Q: The target is the cell division control protein 45 homolog from Saccharolobus solfataricus: MVKRNSKEIVMEVFLGEPNNQEIREVVRNVYSKDNLCLSAYYSIEPILFSFIISKNTKNSFTLSFIPEECETQIRLDANGKWIIDNKKKYFLGQNSFCSYLPITAEDVLPIVSCIITSTILDRRSLSEWELETIREMEKFDMTIEKNLKIPAYKTLPAFLSLMFSLDPYIPGISGNRENAISLIREVNASEISKLEDLNESQLNTLLFRIISTIVKENPKFTRDDIITDRFFYLDYDILELAFSLIYSFDTIGSNEILQFVLSSSYAEALISRFRQTLSKGFSINSIENKQSYYIVETSNLTSPLLAQIILLQLQKIRRDKMIVIRDNDRLFTSRFFIPSVKKEGLIKIDDRVKNLIGI

The starting binder is this nanobody: EVQLVESGGGLVKPGGSLRLSCAASGFTFSSYAMIWFRQAPGKEREFVSAIESGGSTTYADSVKGRFTISRDNAKNSLYLQMNSLRAEDTAVYYCVTNTQEYGAHIHISWGQGTLVTVSS

Predicted structure:
């Protein structure tokens, strides 16, 4: 373990573990306000958190992306996540803001989706607190089981589940129909078999091939990264739903998140759109490392945020510059990467945008 | 300033009908989704129905087939036709919209509500 400098040691000791009871009480107080102004950073987790709270405000709710404009703030810095309310600061560590929301039957799906989305974006496992929070949802018929970290492994043909896997990203398989079918045949299963129907021998062979492929790009990848806790609610696979939310948030905007928060049945539209997109296949063809951004040449992968998630797993980029997608003659990014543009969804890189970002 | 004023609530027998209205002002009504929520005594606010600017509609499972949401963009008005009313539909009904100003804010504005009571 590399020894930290004295400043890092002081920060670590000072911050300590989150006081989860105190934070729950603060969130309860925020949740109960008649009028709420909430300052947040532009990302799917703070937006989900804000919209869930907005269902309980009696008169008015404002979500502001102007820093420090509101007395209630949700913030992210190098140390982790913070809630600021009435000039008091509360440290959450890495825990999702949504793990402190009151759990009601109508909010189970938005809350669990927010928590899982947070782990995807942060590239981390669930904390003990977050898992404890999700286990409270079992009384609302949340299903929790240890199984494959592969989307829709209970319901889709196995080759589609593999083709649709973005975390883990499986080199040569993810986004590649022909190679996904070939892998299923290699384990002596039909292409219409579901992953959950594989016997122990087939599953072990499949896992060996997947792990062997991934470790070539990420030597630290293990079985524990692909056999994880899996969460299901109302027959939705929360992992698949979380990626569907990320896709629609990044490519369309926050109104997709609001519709989902207001009505859980909107999950069907989110998943269907995402599956239709992935079914066309996709590829990442090249990466150019520029001074202030990465240019990522893709086919059919239109979300710069999803491209970042994939490329970080492949260790092809760092989380230090914005992602610009090149797809044929189109050059674009999303508001997640240039929130100052204040247009949601995909943002064409034209002369106006070039001036804003200094290119 | 966004203003939303609900009307049309009242006392009605089980199986009866009511039509709620919401008069909207202070924003470009035709550009935004409009939403009905309700809150029964001692309960959380519950989504009822939404209508997009383009006319696409969504309903909570508990009201699907009994309630119909509509809008009249020329009159800046939102409606909720409630049929086959049940005791569990008793609530204060709220008109809600979300608006975006200058891309820096998302505003969610609530009306004051109109009471619907379903009892024998």
């Amino acid at each position: 373990m590399v020894k930290r400098n004295s400043k890092e040691i002081v920060m670590e000791v000072f911050l300590g573990e989150p006081n989860n009871q105190e934070i729950r009480e603060v969130v309860r107080n925020v949740y109960s306000k008649d009028n709420l102004c909430l300052s947040a950073y532009y990302s799917i987790e703070p937006i989900l958190f804000s919209f869930i709270i907005s269902k309980n405000t009696k008169n008015s709710f404002t979500l502001s992306f102007i820093p420090e404009e509101c007395e209630t703030q949700i913030r992210l810095d190098a140390n982790g996540k913070w809630i600021i309310d009435n000039k008091k600061k509360y440290f959450l560590g890495q825990n999702s803001f949504c793990s402190y929301l009151p759990i009601t039957a109508e909010d189970v799906l938005p809350i669990v989706s927010c928590i899982i989305t947070s782990t995807i974006l942060d590239r981390r496992s669930l904390s003990e607190w977050e898992l404890e929070t999700i286990r409270e949802m079992e009384k609302f018929d949340m299903t929790i089981e240890k199984n494959l970290k592969i989307p829709a492994y209970k319901t889709l043909p196995a080759f589609l589940s593999l083709m649709f896997s973005l975390d883990p990203y499986i080199p040569g398989i993810s986004g590649n129909r022909e190679n996904a079918i070939s892998l299923i045949r290699e384990v002596n299963a039909s292409e219409i078999s579901k992953l959950e129907d594989l016997n122990e021998s087939q599953l072990n062979t499949l896992l060996f091939r997947i792990i062997s492929t991934i470790v070539k790009e990420n030597p630290k990848f293990t079985r524990d990264d692909i056999i994880t806790d899996r969460f299901f609610y109302l027959d939705y696979d929360i992992l698949e739903l979380a990626f569907s939310l990320i896709y629609s948030f990044d490519t369309i905007g926050s109104n997709e998140i609001l519709q989902f928060v207001l009505s859980s049945s909107y999950a069907e539209a989110l998943i269907s759109r995402f599956r239709q997109t992935l079914s066309k296949g996709f590829s990442i063809n090249s990466i150019e490392n520029k001074q202030s951004y990465y240019i990522v040449e893709t086919s059919n992968l239109t979300s710069p945020l999803l491209a970042q998630i994939i490329l970080l797993q492949l260790q092809k980029i760092r989380r230090d510059k914005m992602i610009v997608i090149r797809d044929n003659d189109r050059l674009f990014t999303s508001r997640f990467f240039i929130p100052s543009v204040k247009k949601e969804g995909l943002i064409k890189i034209d002369d106006r945008v070039k001036n804003l970002i200094g290119i | 300033e966004v203003q939303l004023v609900e009307s049309g609530g009242g006392l009605v027998k089980p199986g009866g009908s009511l039509r709620l209205s919401c008069a909207a002002s202070g924003f470009t009504f035709s550009s935004y989704a409009m939403i009905w929520f309700r809150q029964a005594p001692g309960k959380e606010r519950e989504f009822v129905s939404a209508i997009e600017s383009g006319g696409s509609t969504t309903y909570a499972d508990s009201v699907k087939g009994r309630f119909t949401i509509s809008r009249d963009n020329a009159k800046n008005s939102l409606y909720l036709q409630m049929n086959s009313l049940r005791a569990e539909d008793t609530a204060v009904y709220y008109c809600v919209t979300n608006t975006q100003e200058y891309g820096a804010h998302i505003h969610i504005s609530w009306g004051q509500g109109t009471l619907v009571t379903v009892s024998s």

How does it sit on the target?

A: Its CDR3 loop runs alongside a target strand. With each chain numbered sequentially, binder Ala104, Ile106, Ile108 and framework Trp110 pair their backbones with target Phe65, Leu63, Phe61 and Asn59, respectively. Binder Phe37 and Phe47 rest against Leu262 on a target helix. All structures and binding changes here are computational predictions, unconfirmed by measurement.

Q: What does p.Ser109Val do to the binder?

A: The predicted effect is neutral, so the start remains the working design. Serine and valine alike only graze target Asn59 from this CDR3 position. Contacts shift elsewhere, without net benefit.

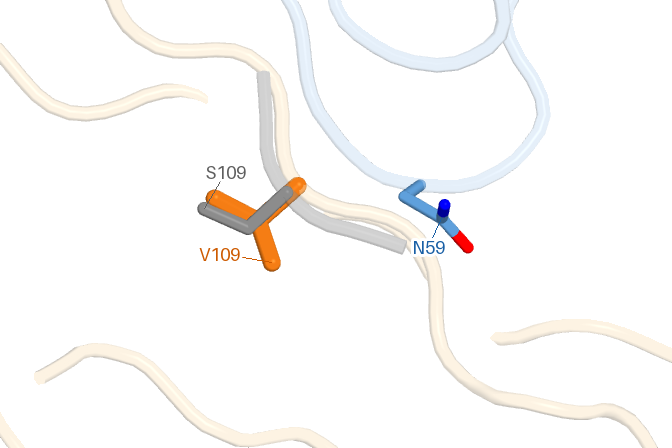
The p.Ser109Val site beside target Asn59, with the old side chain gray, the new one orange and target residues blue. Dashes in these pictures mark polar contacts in a single prediction; the description keeps to bonds found in a majority of the models.

Q: And p.Gln100Asn, also in CDR3?

A: This mutant is predicted to bind more weakly, so Gln100 stays. Glutamine hydrogen-bonds to target Glu344, whereas asparagine only brushes that residue, Arg335 and Lys342. Being one methylene shorter, it probably cannot place its amide close enough.

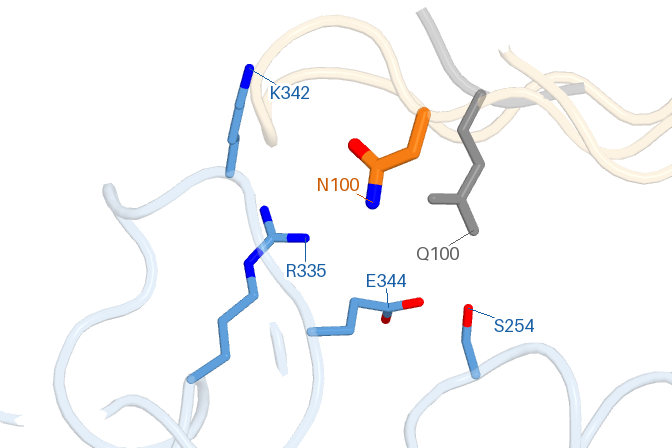
The p.Gln100Asn site with target Ser254, Arg335, Lys342 and Glu344.

Q: How does p.Asn98His fare?

A: The modelled interface improves, and His98 enters the working design. Asparagine at this CDR3 position lies against target Leu258. Histidine keeps that contact and adds a hydrogen bond to target Asn255. Its ring offers both a flat face and polar nitrogens, which may suit this partly oily, partly polar helix surface.

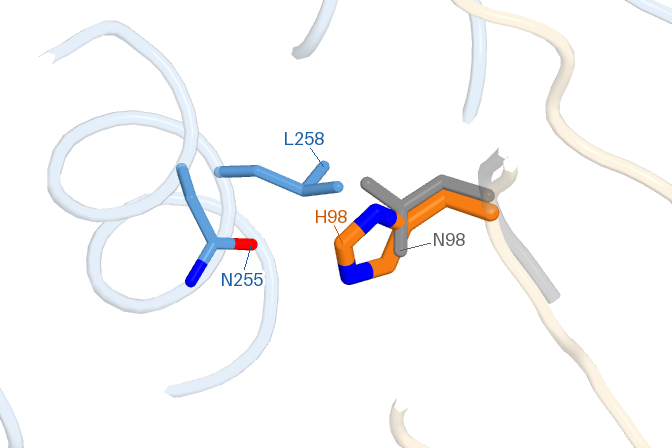
The p.Asn98His site with target Asn255 and Leu258.

Q: What about p.Gln100Lys?

A: It is inferior by the score and is dropped. In the working design, Gln100 now only skims target Arg335 and Glu344, while lysine forms a salt bridge with Glu344. That looks favorable, so the local contacts do not explain the result. Elsewhere, binder Glu44 approaches the like-charged target Glu106, a possible cost.

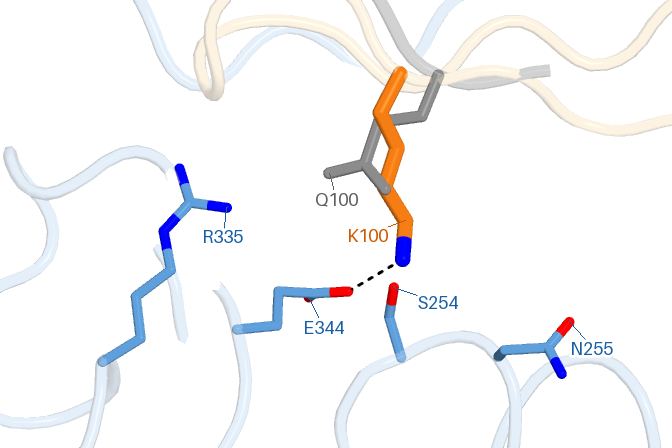
The p.Gln100Lys site with target Ser254, Asn255, Arg335 and Glu344.

Q: What happens with p.Ile35Tyr, in CDR1?

A: Predicted binding is about the same, and Ile35 stays. Isoleucine hardly reaches target Leu262, while the larger tyrosine settles against it. Binder phenylalanines already cover that leucine, so further contact may add little.

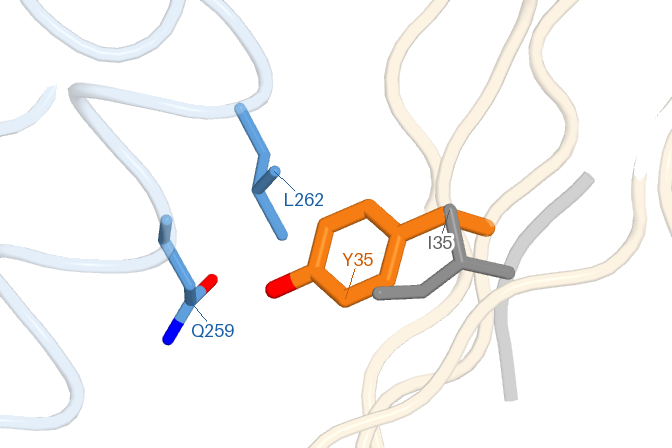
The p.Ile35Tyr site with target Gln259 and Leu262.

Q: And p.His105Arg, in CDR3?

A: This mutant is predicted to bind more tightly and becomes the working design. Both side chains lie across target Thr62, Ser64 and Glu69, but histidine's hydrogen bond to Glu69 becomes a salt bridge. Arginine is reliably positive where histidine is mostly neutral, which probably makes it a better partner for the carboxylate.

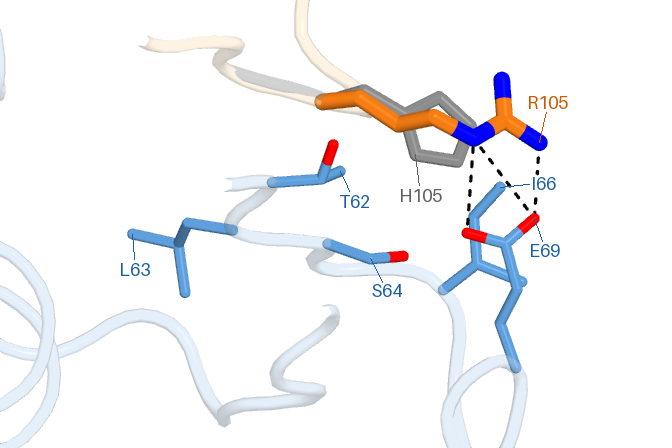
The p.His105Arg site with target Thr62, Ser64, Glu69 and neighbors.

Q: What comes of p.His107Thr?

A: The predicted effect is probably negative, so His107 is kept. This CDR3 histidine both hydrogen-bonds to target Thr62 and leans on it. The smaller threonine retains only the hydrogen bond, and neighboring binder Ile106 loses its packing against target Leu63. A looser fit is possible, but the cause is uncertain.

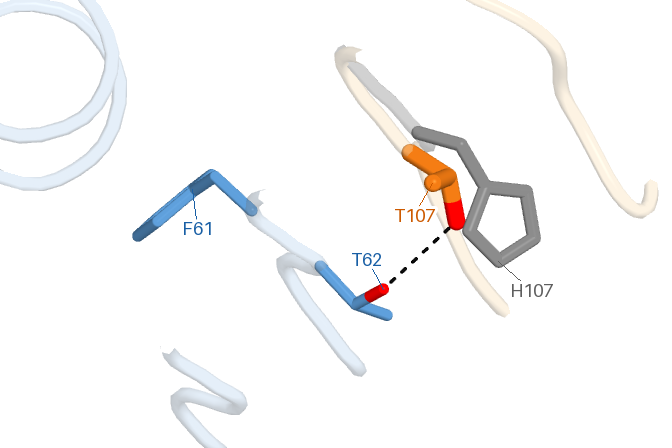
The p.His107Thr site with target Phe61 and Thr62.

Q: What if p.Arg105Trp, p.His107Met and p.Ile108Glu come together?

A: The mutant is far inferior by the score, and none of these CDR3 mutations is kept. It has no reliable placement on the target, so its new contacts are unknown. The old residues supply the salt bridge to target Glu69, the hydrogen bond to Thr62 and packing against Phe51 and Phe61. Losing the salt bridge or putting a charge beside those rings could be costly, but no single mutation can be blamed.

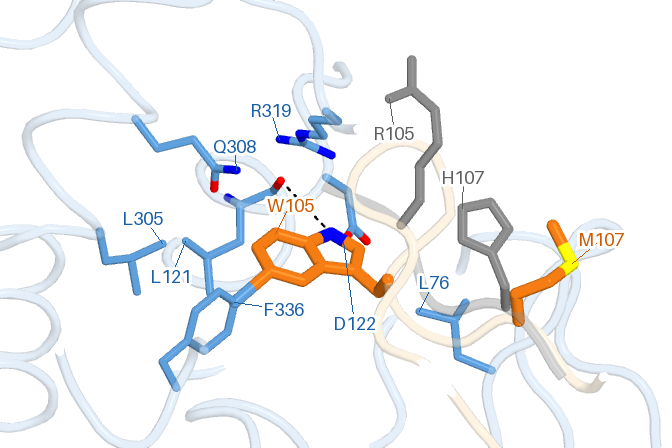
The p.Arg105Trp and p.His107Met sites, with the old binder laid onto the new pose, near target residues including Leu121, Asp122 and Arg319.

Q: How about p.Gly103Trp, p.Arg105Lys and p.Ile108Met together?

A: The predicted effect is strongly negative, and the working design stands. Beforehand, binder Gly103 hydrogen-bonds through its backbone to target Arg335, Arg105 pairs with target Glu69, and Ile108 meets target Phe51 and Phe61. The mutant's position is too uncertain to tell what survives. Lysine keeps the charge and methionine stays nonpolar, but both change shape, and tryptophan adds much bulk. Their effects cannot be separated.

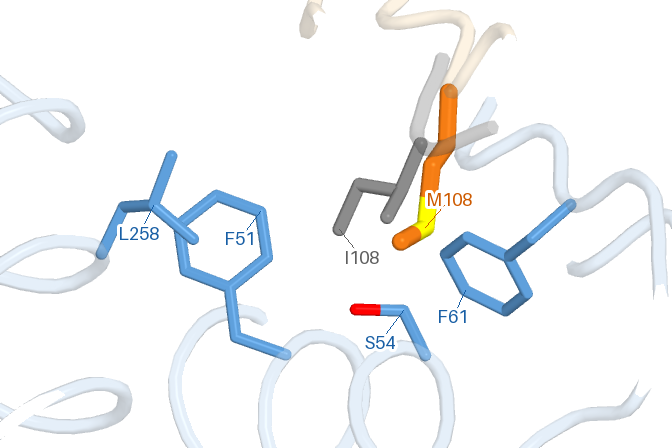
The p.Ile108Met site with target Phe51, Ser54, Phe61 and Leu258.

Q: What does p.His107Val do?

A: It is about level by the score, so His107 stays. Valine gives up histidine's hydrogen bond and packing with target Thr62, making only faint contact there and with Phe61, though some contacts appear elsewhere. That hydrogen bond therefore seems dispensable. The local contacts do not explain why threonine, which keeps it, probably fares worse.

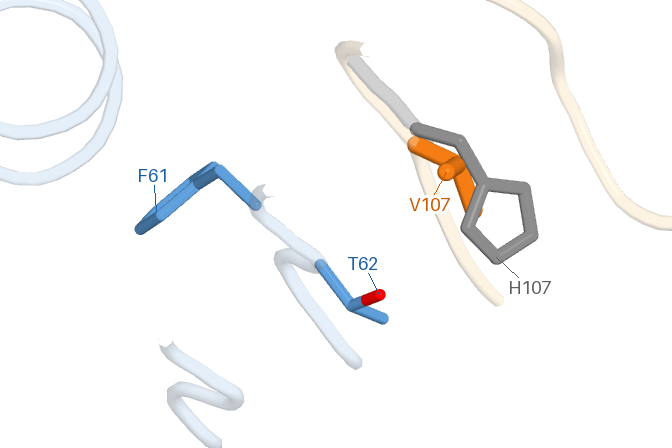
The p.His107Val site with target Phe61 and Thr62.

Q: And p.Ala104Met with p.Ser109Tyr?

A: The modelled interface improves, and both CDR3 mutations join the working design. Like alanine, Met104 pairs its backbone with target Phe65 and rests on Ile66. Tyr109 lies against target Ser60, where serine only grazes Asn59. The larger side chains may cover more of the target strand, but neither mutation is seen alone, so the credit belongs to the pair.

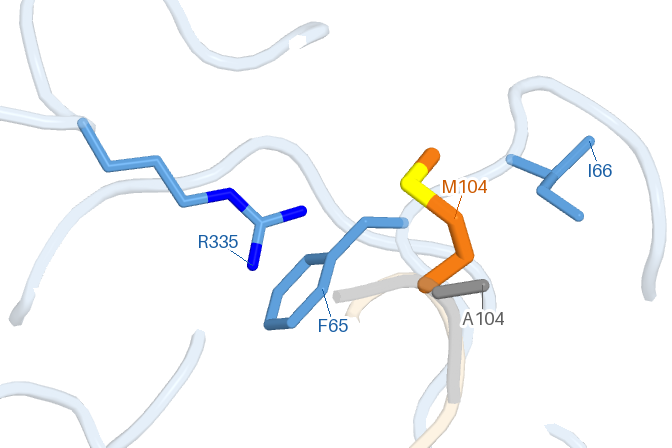
The p.Ala104Met site with target Phe65, Ile66 and Arg335.

Q: What is the effect of p.Ile106Lys?

A: The modelled interface deteriorates sharply, so Ile106 is retained. This CDR3 isoleucine nestles among target Phe51, Leu63 and Phe65. Lysine keeps the backbone bond to Leu63 but trades that packing for hydrogen bonds to target Ser254 and Asn255 and a salt bridge with Glu344. These apparently cannot repay the lost hydrophobic contact and the cost of stripping water from a charge.

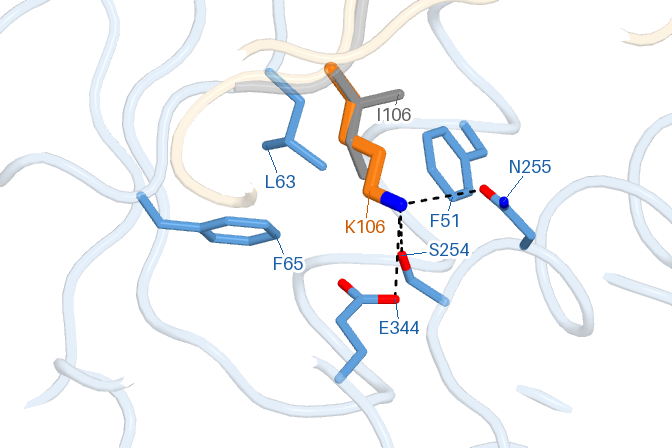
The p.Ile106Lys site with target Phe51, Leu63, Phe65, Ser254, Asn255 and Glu344.

Q: How does p.Met104Tyr compare?

A: Predicted binding is essentially unchanged, and Met104 stays. Tyrosine preserves the backbone bond to target Phe65 and the contact with Ile66, adding packing and a hydrogen bond with Lys342. Meanwhile binder Ile106 loses its packing against target Phe65, which may offset the gains.

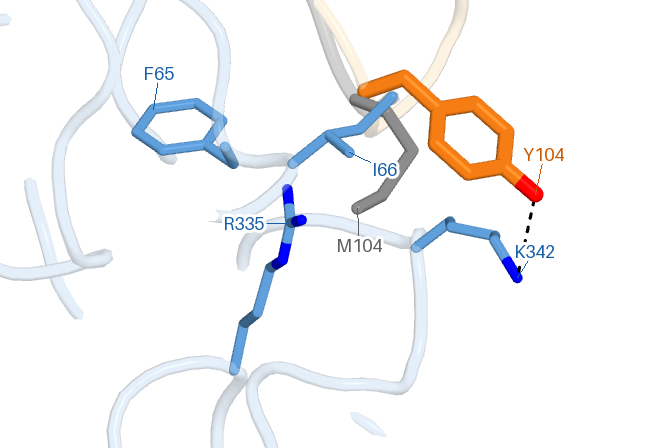
The p.Met104Tyr site with target Phe65, Ile66, Arg335 and Lys342.

Q: What about p.Glu52Leu in CDR2, with p.Tyr102Asn and p.Gly103His in CDR3?

A: This mutant is slightly superior by the score, and all three are carried forward. Before and after, binder position 52 scarcely meets target Gln259, and position 102 only brushes target Lys342. His103 keeps glycine's backbone bond to target Arg335 and adds packing against Lys342, Lys343 and Glu344. That loop contact is a plausible source of the small gain, though its contribution is not isolated.

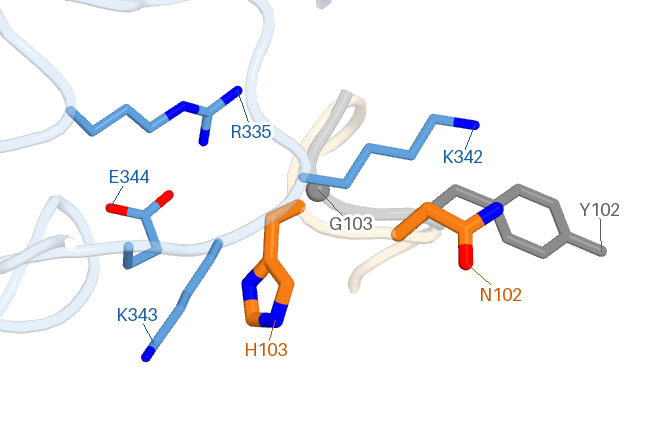
The p.Gly103His and p.Tyr102Asn sites with target Arg335, Lys342, Lys343 and Glu344.

Q: Which design ranks highest overall?

A: The one carrying p.Glu52Leu, p.Asn98His, p.Tyr102Asn, p.Gly103His, p.Ala104Met, p.His105Arg and p.Ser109Tyr. It is predicted to bind far more tightly than the start, with a confidently modelled interface. Its sequence is: EVQLVESGGGLVKPGGSLRLSCAASGFTFSSYAMIWFRQAPGKEREFVSAILSGGSTTYADSVKGRFTISRDNAKNSLYLQMNSLRAEDTAVYYCVTHTQENHMRIHIYWGQGTLVTVSS

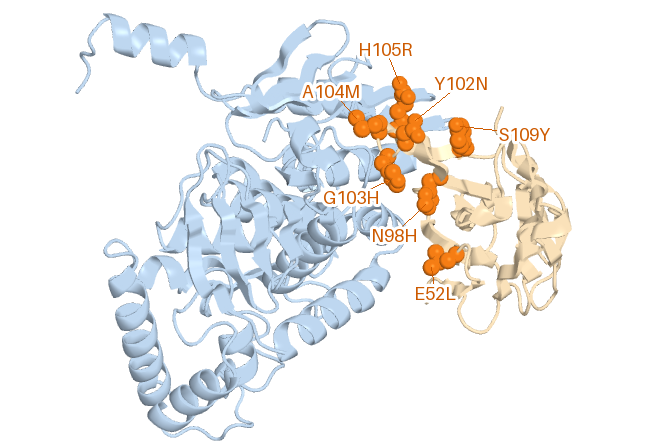
The whole final complex, with the target pale blue, the binder pale orange and side chains that differ from the start as orange spheres.

Q: So what does this target want from a binder?

A: The predictions favor backbone pairing with the target strand through binder positions 104, 106, 108 and 110, supported by framework phenylalanines over target Leu262. They favor hydrophobic isoleucine at 106 among target Phe51, Leu63 and Phe65, arginine at 105 facing target Glu69, and histidine at 98 against target Leu258. Methionine at 104 and tyrosine at 109 are favored as a pair. Isoleucine at 108 and histidine at 103 also look suitable, although that evidence comes only from combined mutations. Position 107 accepts histidine or valine.

They disfavor lysine at 106, asparagine or lysine in place of Gln100, probably threonine at 107, and both combinations that replace Arg105 and Ile108 together. In these models, a new salt bridge is no guarantee of improvement, least of all when it displaces hydrophobic packing.